Student: The target is a GIY-YIG domain-containing protein from Peptoniphilaceae.

Target sequence: MYYLYILECADKSLYTGITNDFSKRIKMHNNGKASKYTRARLPVNYVFMKKIDNKSDALKLEIKTKKLTRDDKLKLINSNENEINEILKKA

Starting nanobody sequence: AVQLQASGGGFVQPGGSLRLSCAASGFTRTILTMGWFRQAPGKEREFVSAIKWYNGRAYYADSVKGRFTISRDNSKNTVYLQMNSLRAEDTATYYCAASHLTFMTRASDVDYWGQGTQVTVSS

Predicted complex (target, then binder):
């Protein structure tokens, strides 16, 4: 089981990732052990989490989500499930 | 461990109002959604309402839009459901629910369930 997530960083920027263990992953980010991007912008918090059935689909959706503008990421964070799927199809 | 304590159920006439509350203990910042489901006798547990913890945005099942209002108190890790214009079809056991997912609308999306509280409208 995989998850597509978005973090809000201390500078309000948005970071996209995937994980199979979101509890471990947020600790790795906030301990500076996950990414150069987030390490420079701590602390970080989850603002979006979507369950994805397998790693291959999670990787594809991560690529699509990283291409979204900030405004589209904010729409994703605030959307219902149908809107989430439509936003991710367009990416 | 996250534990959800629901209260506020009761008996009310059609057109009446009730307010449910649900307090979370052991709340963590990885919980992104809290809300309510309900189960009428002989029916499946169905979504009622939820609130996104990040920004306080609420969403509702079509059957309760305009009659029910969900709200939160971040300082108490508590959600409330104000139920107005109650109808007989609102009779059900109401369950507080919390999820690590951004969008919680199915029982399979729920990570933590509270104990049910009974709402009975008329009779």
């Amino acid at each position: 089981m995989y998850y597509l997530y978005i973090l809000e960083c201390a500078d309000k920027s948005l970071y996209t990732g995937i994980t199979n263990d979101f509890s471990k992953r947020i600790k790795m980010h906030n301990n500076g052990k996950a990414s150069k991007y987030t390490r420079a912008r701590l602390p970080v918090n989850y603002v979006f989490m979507k369950k994805i059935d397998n790693k291959s689909d999670a990787l594809k959706l991560e690529i699509k989500t990283k291409k979204l503008t900030r405004d589209d990421k904010l729409k994703l964070i605030n959307s219902n499930e149908n809107e989430i799927n439509e936003i991710l199809k367009k990416a | 461990a996250v534990q959800l304590q629901a209260s506020g159920g009761g008996f009310v006439q059609p057109g009446g109002s009730l307010r449910l509350s649900c307090a979370a203990s052991g709340f963590t910042r990885t919980i992104l959604t809290m809300g309510w489901f309900r189960q009428a006798p002989g029916k499946e547990r169905e979504f009622v309402s939820a609130i996104k913890w990040y920004n306080g945005r609420a969403y509702y099942a079509d059957s309760v839009k305009g009659r029910f209002t969900i709200s939160r108190d971040n300082s108490k890790n508590t959600v409330y459901l104000q139920m107005n214009s109650l109808r007989a079809e609102d009779t059900a056991t109401y369950y507080c629910a919390a999820s690590h997912l951004t969008f919680m609308t199915r029982a399979s999306d729920v990570d933590y369930w509270g104990q049910g509280t009974q709402v009975t409208v008329s009779s």

Tutor: All structures and binding effects discussed here are computed by a model, not measured.

Student: Numbering sequentially along each chain, what does changing the binder's Thr30 to Met do?

Tutor: It is predicted to bind better, and becomes the working design. In CDR1, threonine rests against the target's Phe22 and Tyr46. Methionine keeps Tyr46 and trades Phe22 for Ser23, so its longer, flexible nonpolar chain may fit better between helix and strand.

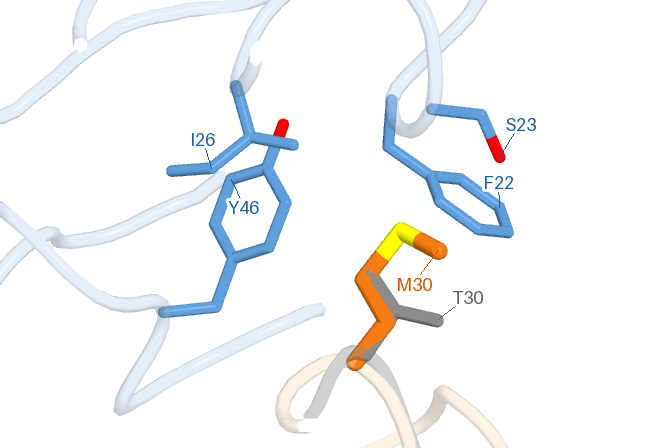
Thr30 to Met, with the old side chain gray, the new one orange, and target Phe22, Ser23, Ile26 and Tyr46 blue. Throughout, dashed lines are the polar contacts of just the one model drawn; the text counts only contacts that most of the models share.

Student: What about Thr105 to Ile, in CDR3?

Tutor: Predicted binding is about the same, so Thr105 stays. Either side chain only grazes the target's Glu81, which probably leaves isoleucine little to grip.

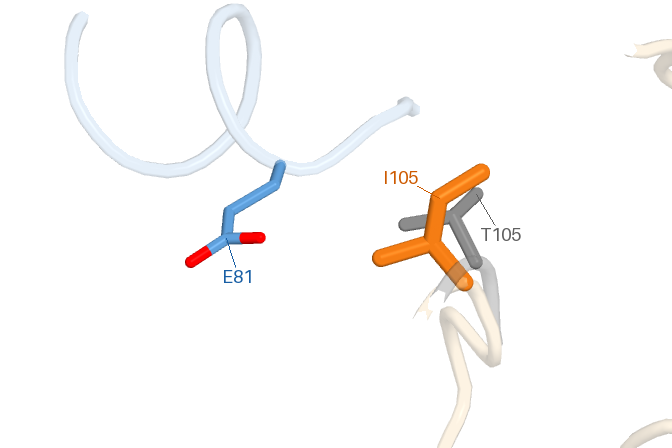
Thr105 to Ile, beside target Glu81.

Student: And Met30 to Gly with Tyr54 to His?

Tutor: That is expected to hurt badly, and is dropped. Glycine loses methionine's contacts with target Ser23 and Tyr46. In CDR2, histidine still lies against target Val47 and Ile77 but lacks tyrosine's hydrogen bond to Glu8. Either loss could matter.

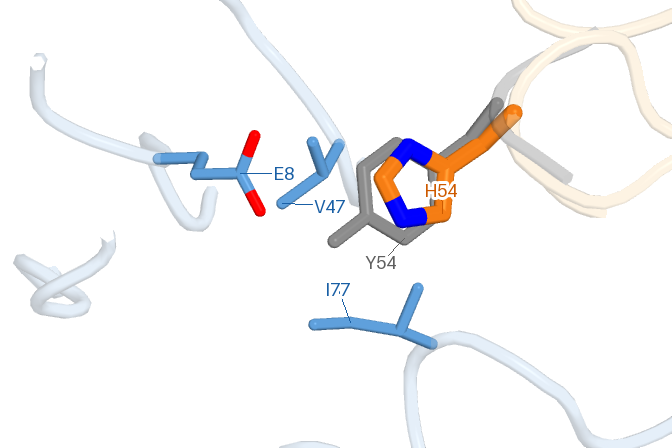
Tyr54 to His, with target Glu8, Val47 and Ile77.

Student: How does Phe103 to Tyr fare?

Tutor: No real change is predicted, and Phe103 stays. Both rings sit against the target's Asn80 and Glu81, and the added hydroxyl finds no new partner.

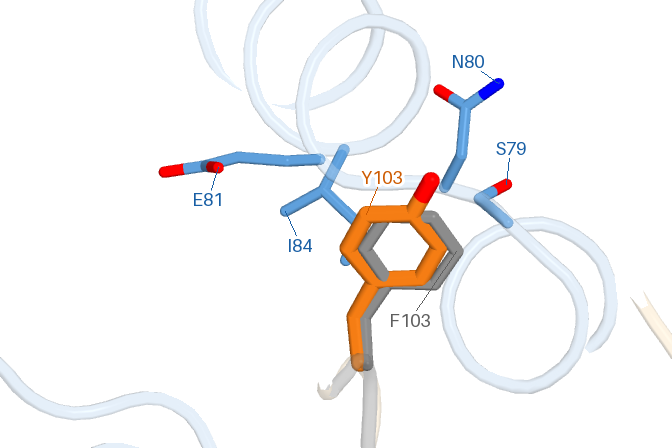
Phe103 to Tyr, near target Ser79, Asn80, Glu81 and Ile84.

Student: What happens with Leu32 to Asn?

Tutor: This design is predicted to bind far worse, so leucine remains. From CDR1, it presses on Tyr46, Phe48 and Met49 along a target strand, which asparagine only skims. A polar amide seems poorly matched to that hydrophobic surface, despite its similar size.

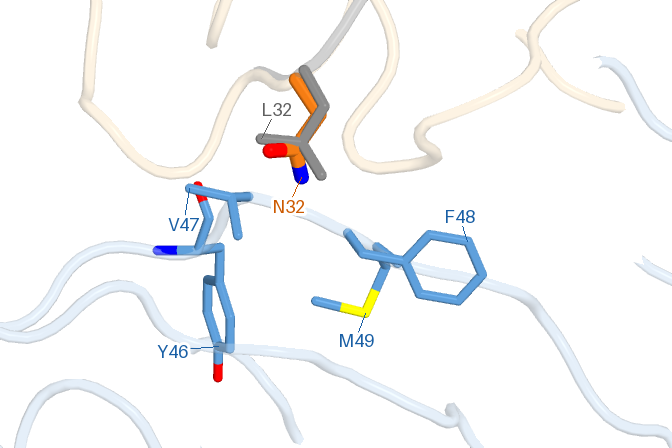
Leu32 to Asn, with target Tyr46, Val47, Phe48 and Met49.

Student: What about Tyr54 to Arg with Asn55 to Trp?

Tutor: The pair is expected to help, and joins Met30 in the working design. Arg54 forms a salt bridge with target Glu8 in place of a hydrogen bond, though it gives up tyrosine's packing and sits near the target's positive Lys12. Trp55 exchanges a hydrogen bond to target Asn78 for nonpolar contact with Ile77. The binder's Arg57 also gains a salt bridge to target Glu83. Charge pairing and packing may both contribute.

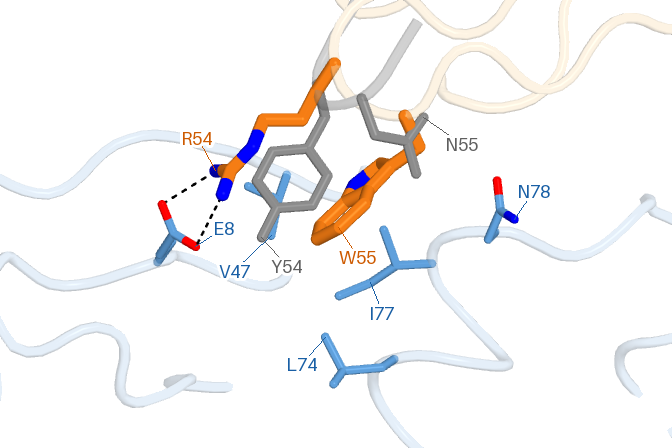
Tyr54 to Arg and Asn55 to Trp, with target Glu8, Val47, Leu74, Ile77 and Asn78.

Student: And Phe103 to Val with Arg106 to Thr?

Tutor: Predicted binding holds level, and neither is kept. Valine retains target Asn80 and Glu81 but no longer reaches Phe48 or Ile84. Threonine loses arginine's salt bridge to Glu81. Those lost contacts appear dispensable here.

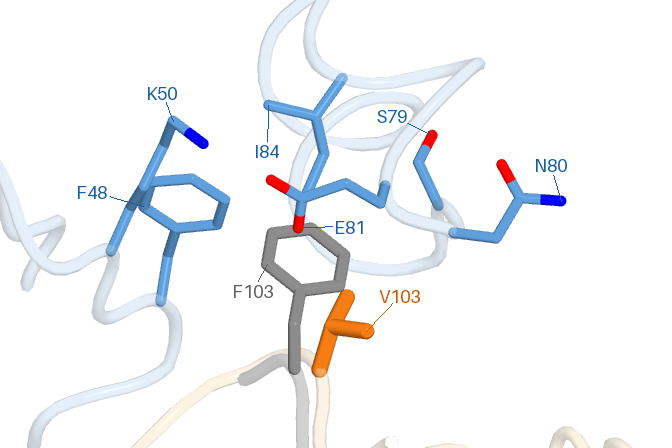
Phe103 to Val, near target Phe48, Asn80, Glu81 and Ile84.

Student: What do Met30 to Thr and Trp55 to Asn do together?

Tutor: They are expected to hurt greatly, so the working design stands. Thr30 touches target Tyr46 but not Ser23. Asn55 recovers its hydrogen bond to target Asn78 but loses Ile77, and the salt bridge from binder Arg57 to target Glu83 disappears. The regained bond apparently cannot replace what the larger side chains supply.

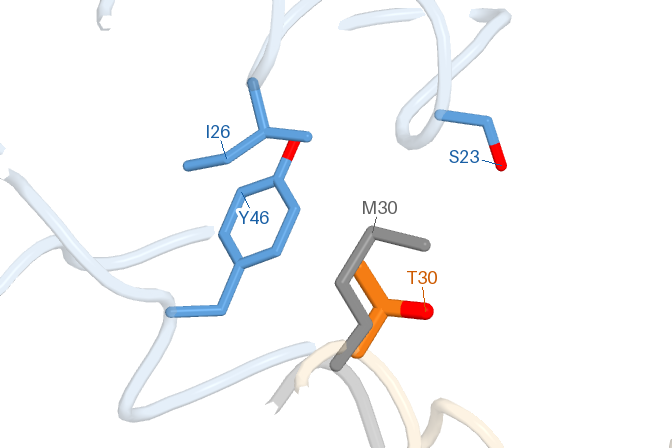
Met30 to Thr, with target Ser23, Ile26 and Tyr46.

Student: How about His100 to Val with Phe103 to Tyr?

Tutor: Predicted binding is worse, and both are set aside. Valine still meets target Phe22, as histidine does, while tyrosine lacks the contacts phenylalanine now makes with target Phe48 and Ile84. Val103 loses those too without a clear cost, so the contacts leave this result unexplained.

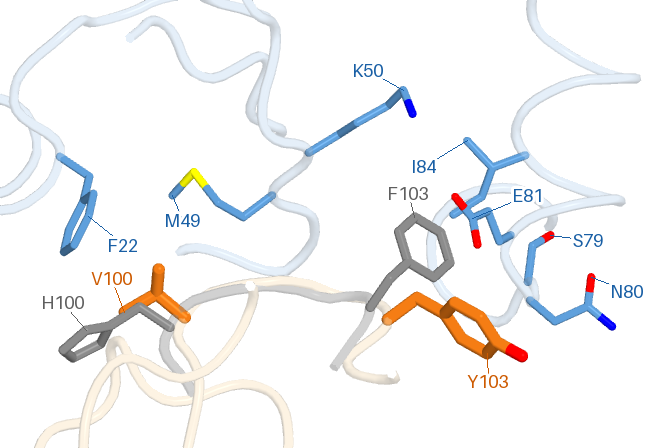
His100 to Val and Phe103 to Tyr, with target Phe22, Met49, Asn80, Glu81 and Ile84.

Student: And Leu101 to Asp with Phe103 to Leu?

Tutor: This design is predicted to bind much worse and is discarded. In CDR3, Leu101 lies against target Tyr3, Met49 and Lys51. Aspartate hydrogen-bonds to the Lys51 backbone but leaves Tyr3 and Met49, while Leu103 loses target Phe48. Putting a charge on a largely nonpolar patch is a plausible cause, though it is not isolated.

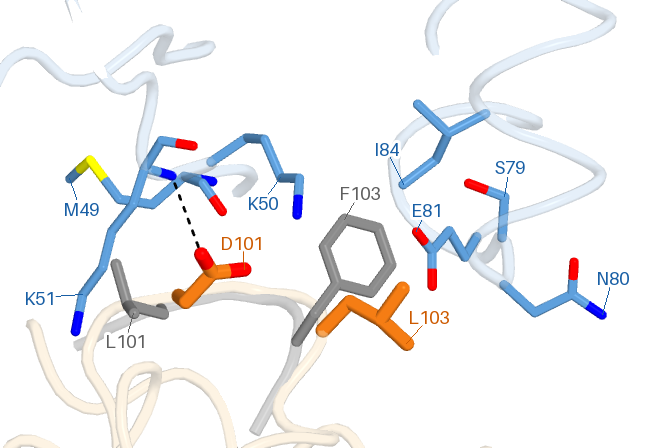
Leu101 to Asp and Phe103 to Leu, with target Met49, Lys50, Lys51, Asn80, Glu81 and Ile84.

Student: What does Phe103 to Val do alone?

Tutor: It is expected to make little difference, and is not adopted. Valine again keeps target Asn80 and Glu81 while losing Phe48 and Ile84, suggesting that this position does not need a ring.

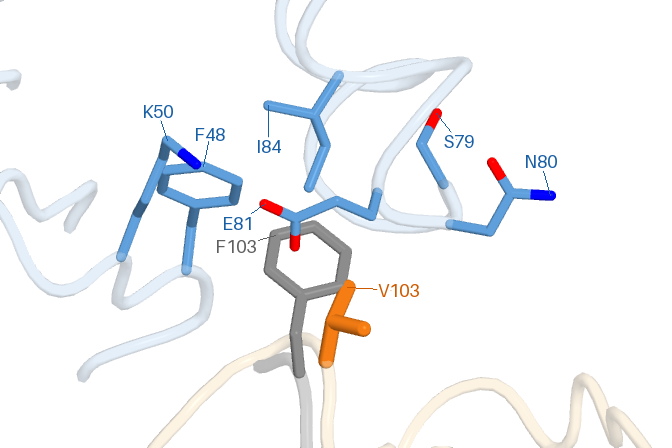
Phe103 to Val, with target Phe48, Asn80, Glu81 and Ile84.

Student: What about Arg29 to Glu with Phe103 to Tyr?

Tutor: The combination is expected to hurt, so it is left out. Arg29 in CDR1 leans on target Asn45, which glutamate hardly reaches here. Tyr103 again misses target Phe48 and Ile84. This design cannot separate the two effects.

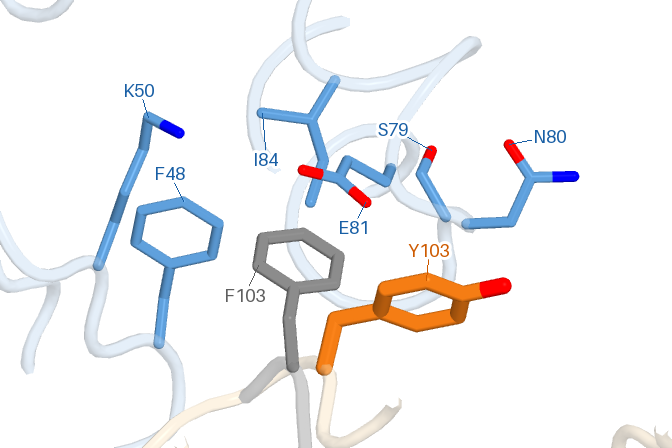
Phe103 to Tyr, with target Phe48, Asn80, Glu81 and Ile84.

Student: And Arg29 to Glu by itself?

Tutor: Predicted binding is essentially unchanged, and Arg29 stays. Glutamate replaces the packing against target Asn45 with a hydrogen bond, and that neutral amide seems to accept either charge. The preceding loss may therefore come from Tyr103 in this background, or from the pairing.

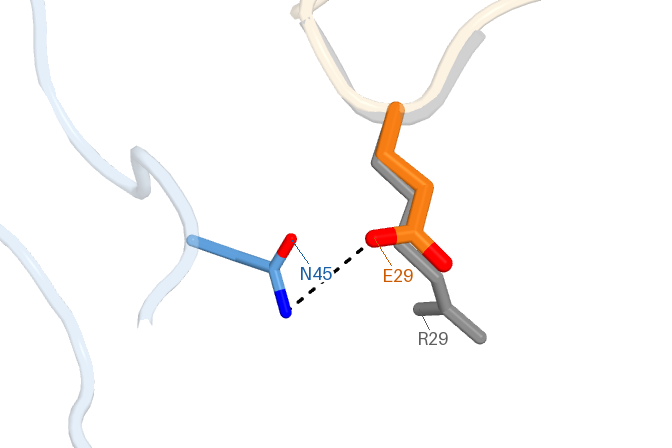
Arg29 to Glu, beside target Asn45.

Student: How do Arg57 to Gln and Phe103 to Val fare?

Tutor: They are predicted to bind about as well, and neither is carried forward. Like arginine, glutamine rests on target Asn78 and hydrogen-bonds to its backbone, but it cannot form the salt bridge to Glu83. With valine behaving as before, that bridge looks optional.

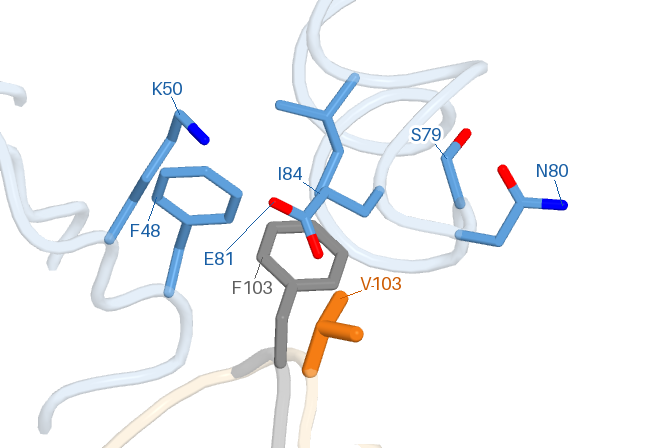
Phe103 to Val, alongside target Phe48, Asn80, Glu81 and Ile84.

Student: What about Met30 to Thr alone?

Tutor: It is expected to hurt, so methionine stays. Threonine keeps target Tyr46 but loses Ser23, again suggesting that the longer chain fits better. The drop is smaller than when Trp55 to Asn accompanies it, which implies that Trp55 contributes too.

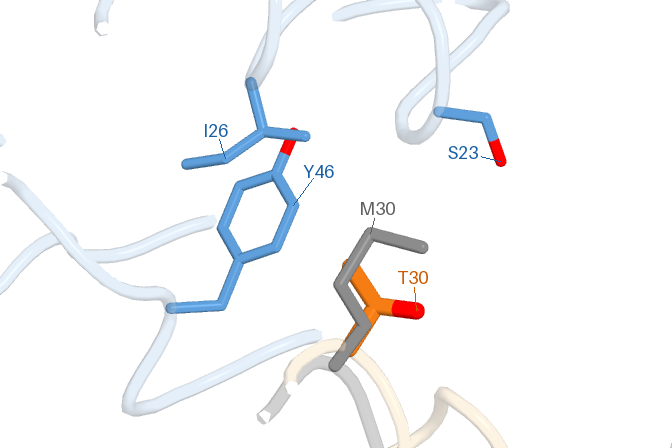
Met30 to Thr, near target Ser23, Ile26 and Tyr46.

Student: And Tyr59 to Asp with Phe103 to Val?

Tutor: This design is predicted to bind better, and both mutations enter the working design. Valine keeps its usual contacts with target Asn80 and Glu81. Since it is neutral alone, the gain points to Asp59 in CDR2, by itself or with valine. Yet both tyrosine and aspartate only brush target Asn80, so the contacts do not explain why.

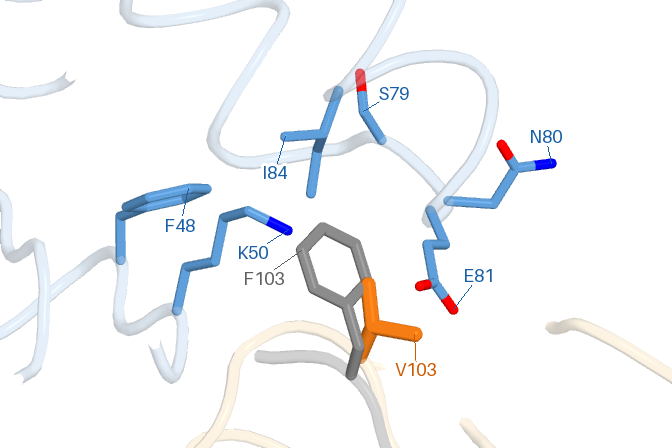
Phe103 to Val, with target Phe48, Ser79, Asn80, Glu81 and Ile84.

Student: What happens with Leu32 to Thr and Arg57 to Lys?

Tutor: Predicted binding is far worse, and both are rejected. Threonine meets target Tyr46, Val47 and Phe48 but loses Met49. Lysine preserves the bonds to target Asn78 and Glu83, losing only Asn80. Given the result with Asn32, a polar residue at 32 is the likelier cause.

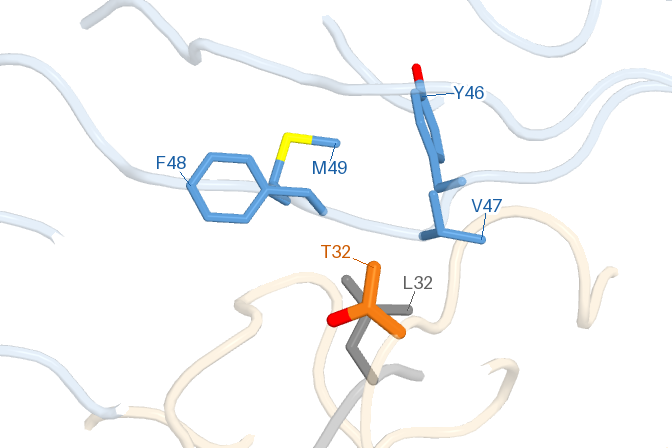
Leu32 to Thr, with target Tyr46, Val47, Phe48 and Met49.

Student: What about Arg57 to Gln with His100 to Trp?

Tutor: That is expected to hurt severely, and is not kept. Glutamine still touches target Asn78 but loses the backbone hydrogen bond, along with Asn80 and the Glu83 salt bridge. Tryptophan meets target Phe22 just as histidine does. Gln57 is tolerated in an earlier design, so tryptophan's bulk may be responsible, though the missing hydrogen bond could also count.

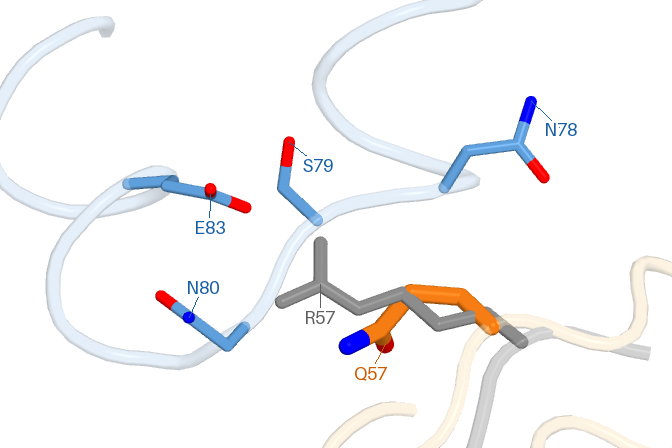
Arg57 to Gln, with target Asn78, Ser79, Asn80 and Glu83.

Student: And Arg54 to Ser with Val103 to Arg?

Tutor: The design is predicted to bind far worse, so neither stays. Serine loses the salt bridge to target Glu8 and scarcely reaches Val47, while Arg103 gains a salt bridge to target Glu81. Perhaps the new pair cannot replace the old one, or arginine carries its own cost at 103.

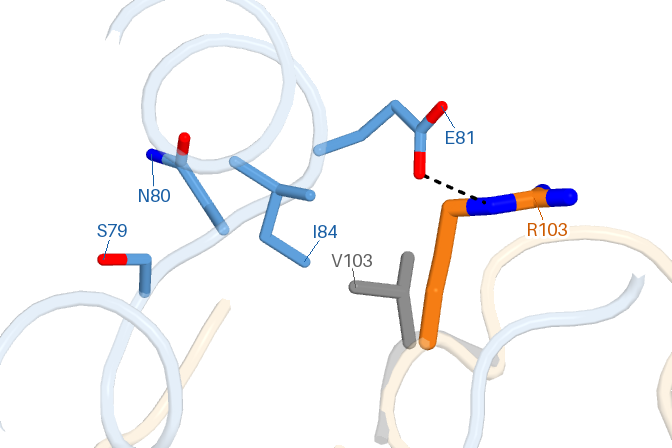
Val103 to Arg, with target Ser79, Asn80, Glu81 and Ile84.

Student: Which design is best overall?

Tutor: The one carrying Thr30 to Met, Tyr54 to Arg, Asn55 to Trp, Tyr59 to Asp and Phe103 to Val. It is predicted to bind far better than the start, with a confidently modelled interface.

Final sequence: AVQLQASGGGFVQPGGSLRLSCAASGFTRMILTMGWFRQAPGKEREFVSAIKWRWGRADYADSVKGRFTISRDNSKNTVYLQMNSLRAEDTATYYCAASHLTVMTRASDVDYWGQGTQVTVSS

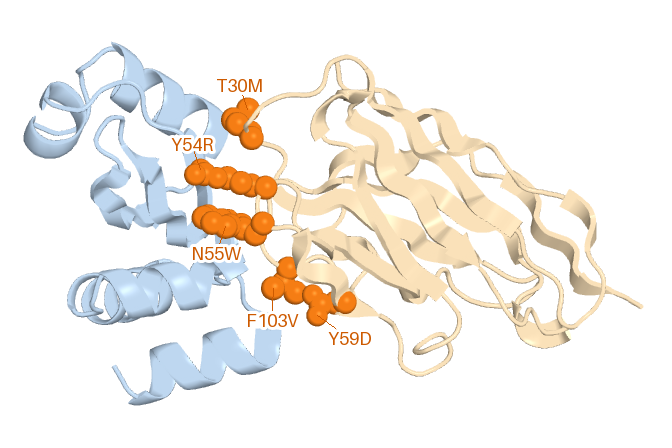
The whole final complex, with the target pale blue, the binder pale orange and the side chains that differ from the start as orange spheres.

Student: So what does this target want from a binder?

Tutor: The predictions favor nonpolar side chains along the target strand around Tyr46 to Met49: the binder's Met30, Leu32 and probably Leu101. Beside them, binder Thr102 hydrogen-bonds to the backbone of target Met49, though no mutation tests it. In CDR2, they favor Arg54 facing target Glu8 together with a broad Trp55 against target Ile77. Asp59 with Val103 is also preferred, for unclear reasons.

Binder positions 29, 57, 103, 105 and 106 each tolerate some change, and the salt bridges to target Glu81 and Glu83 seem dispensable. The predictions argue against polar residues at 32 and shorter ones at 30. On the weaker evidence of paired mutations, they also discourage aspartate at 101, replacing His100, and any residue at 54 that loses the bond to target Glu8.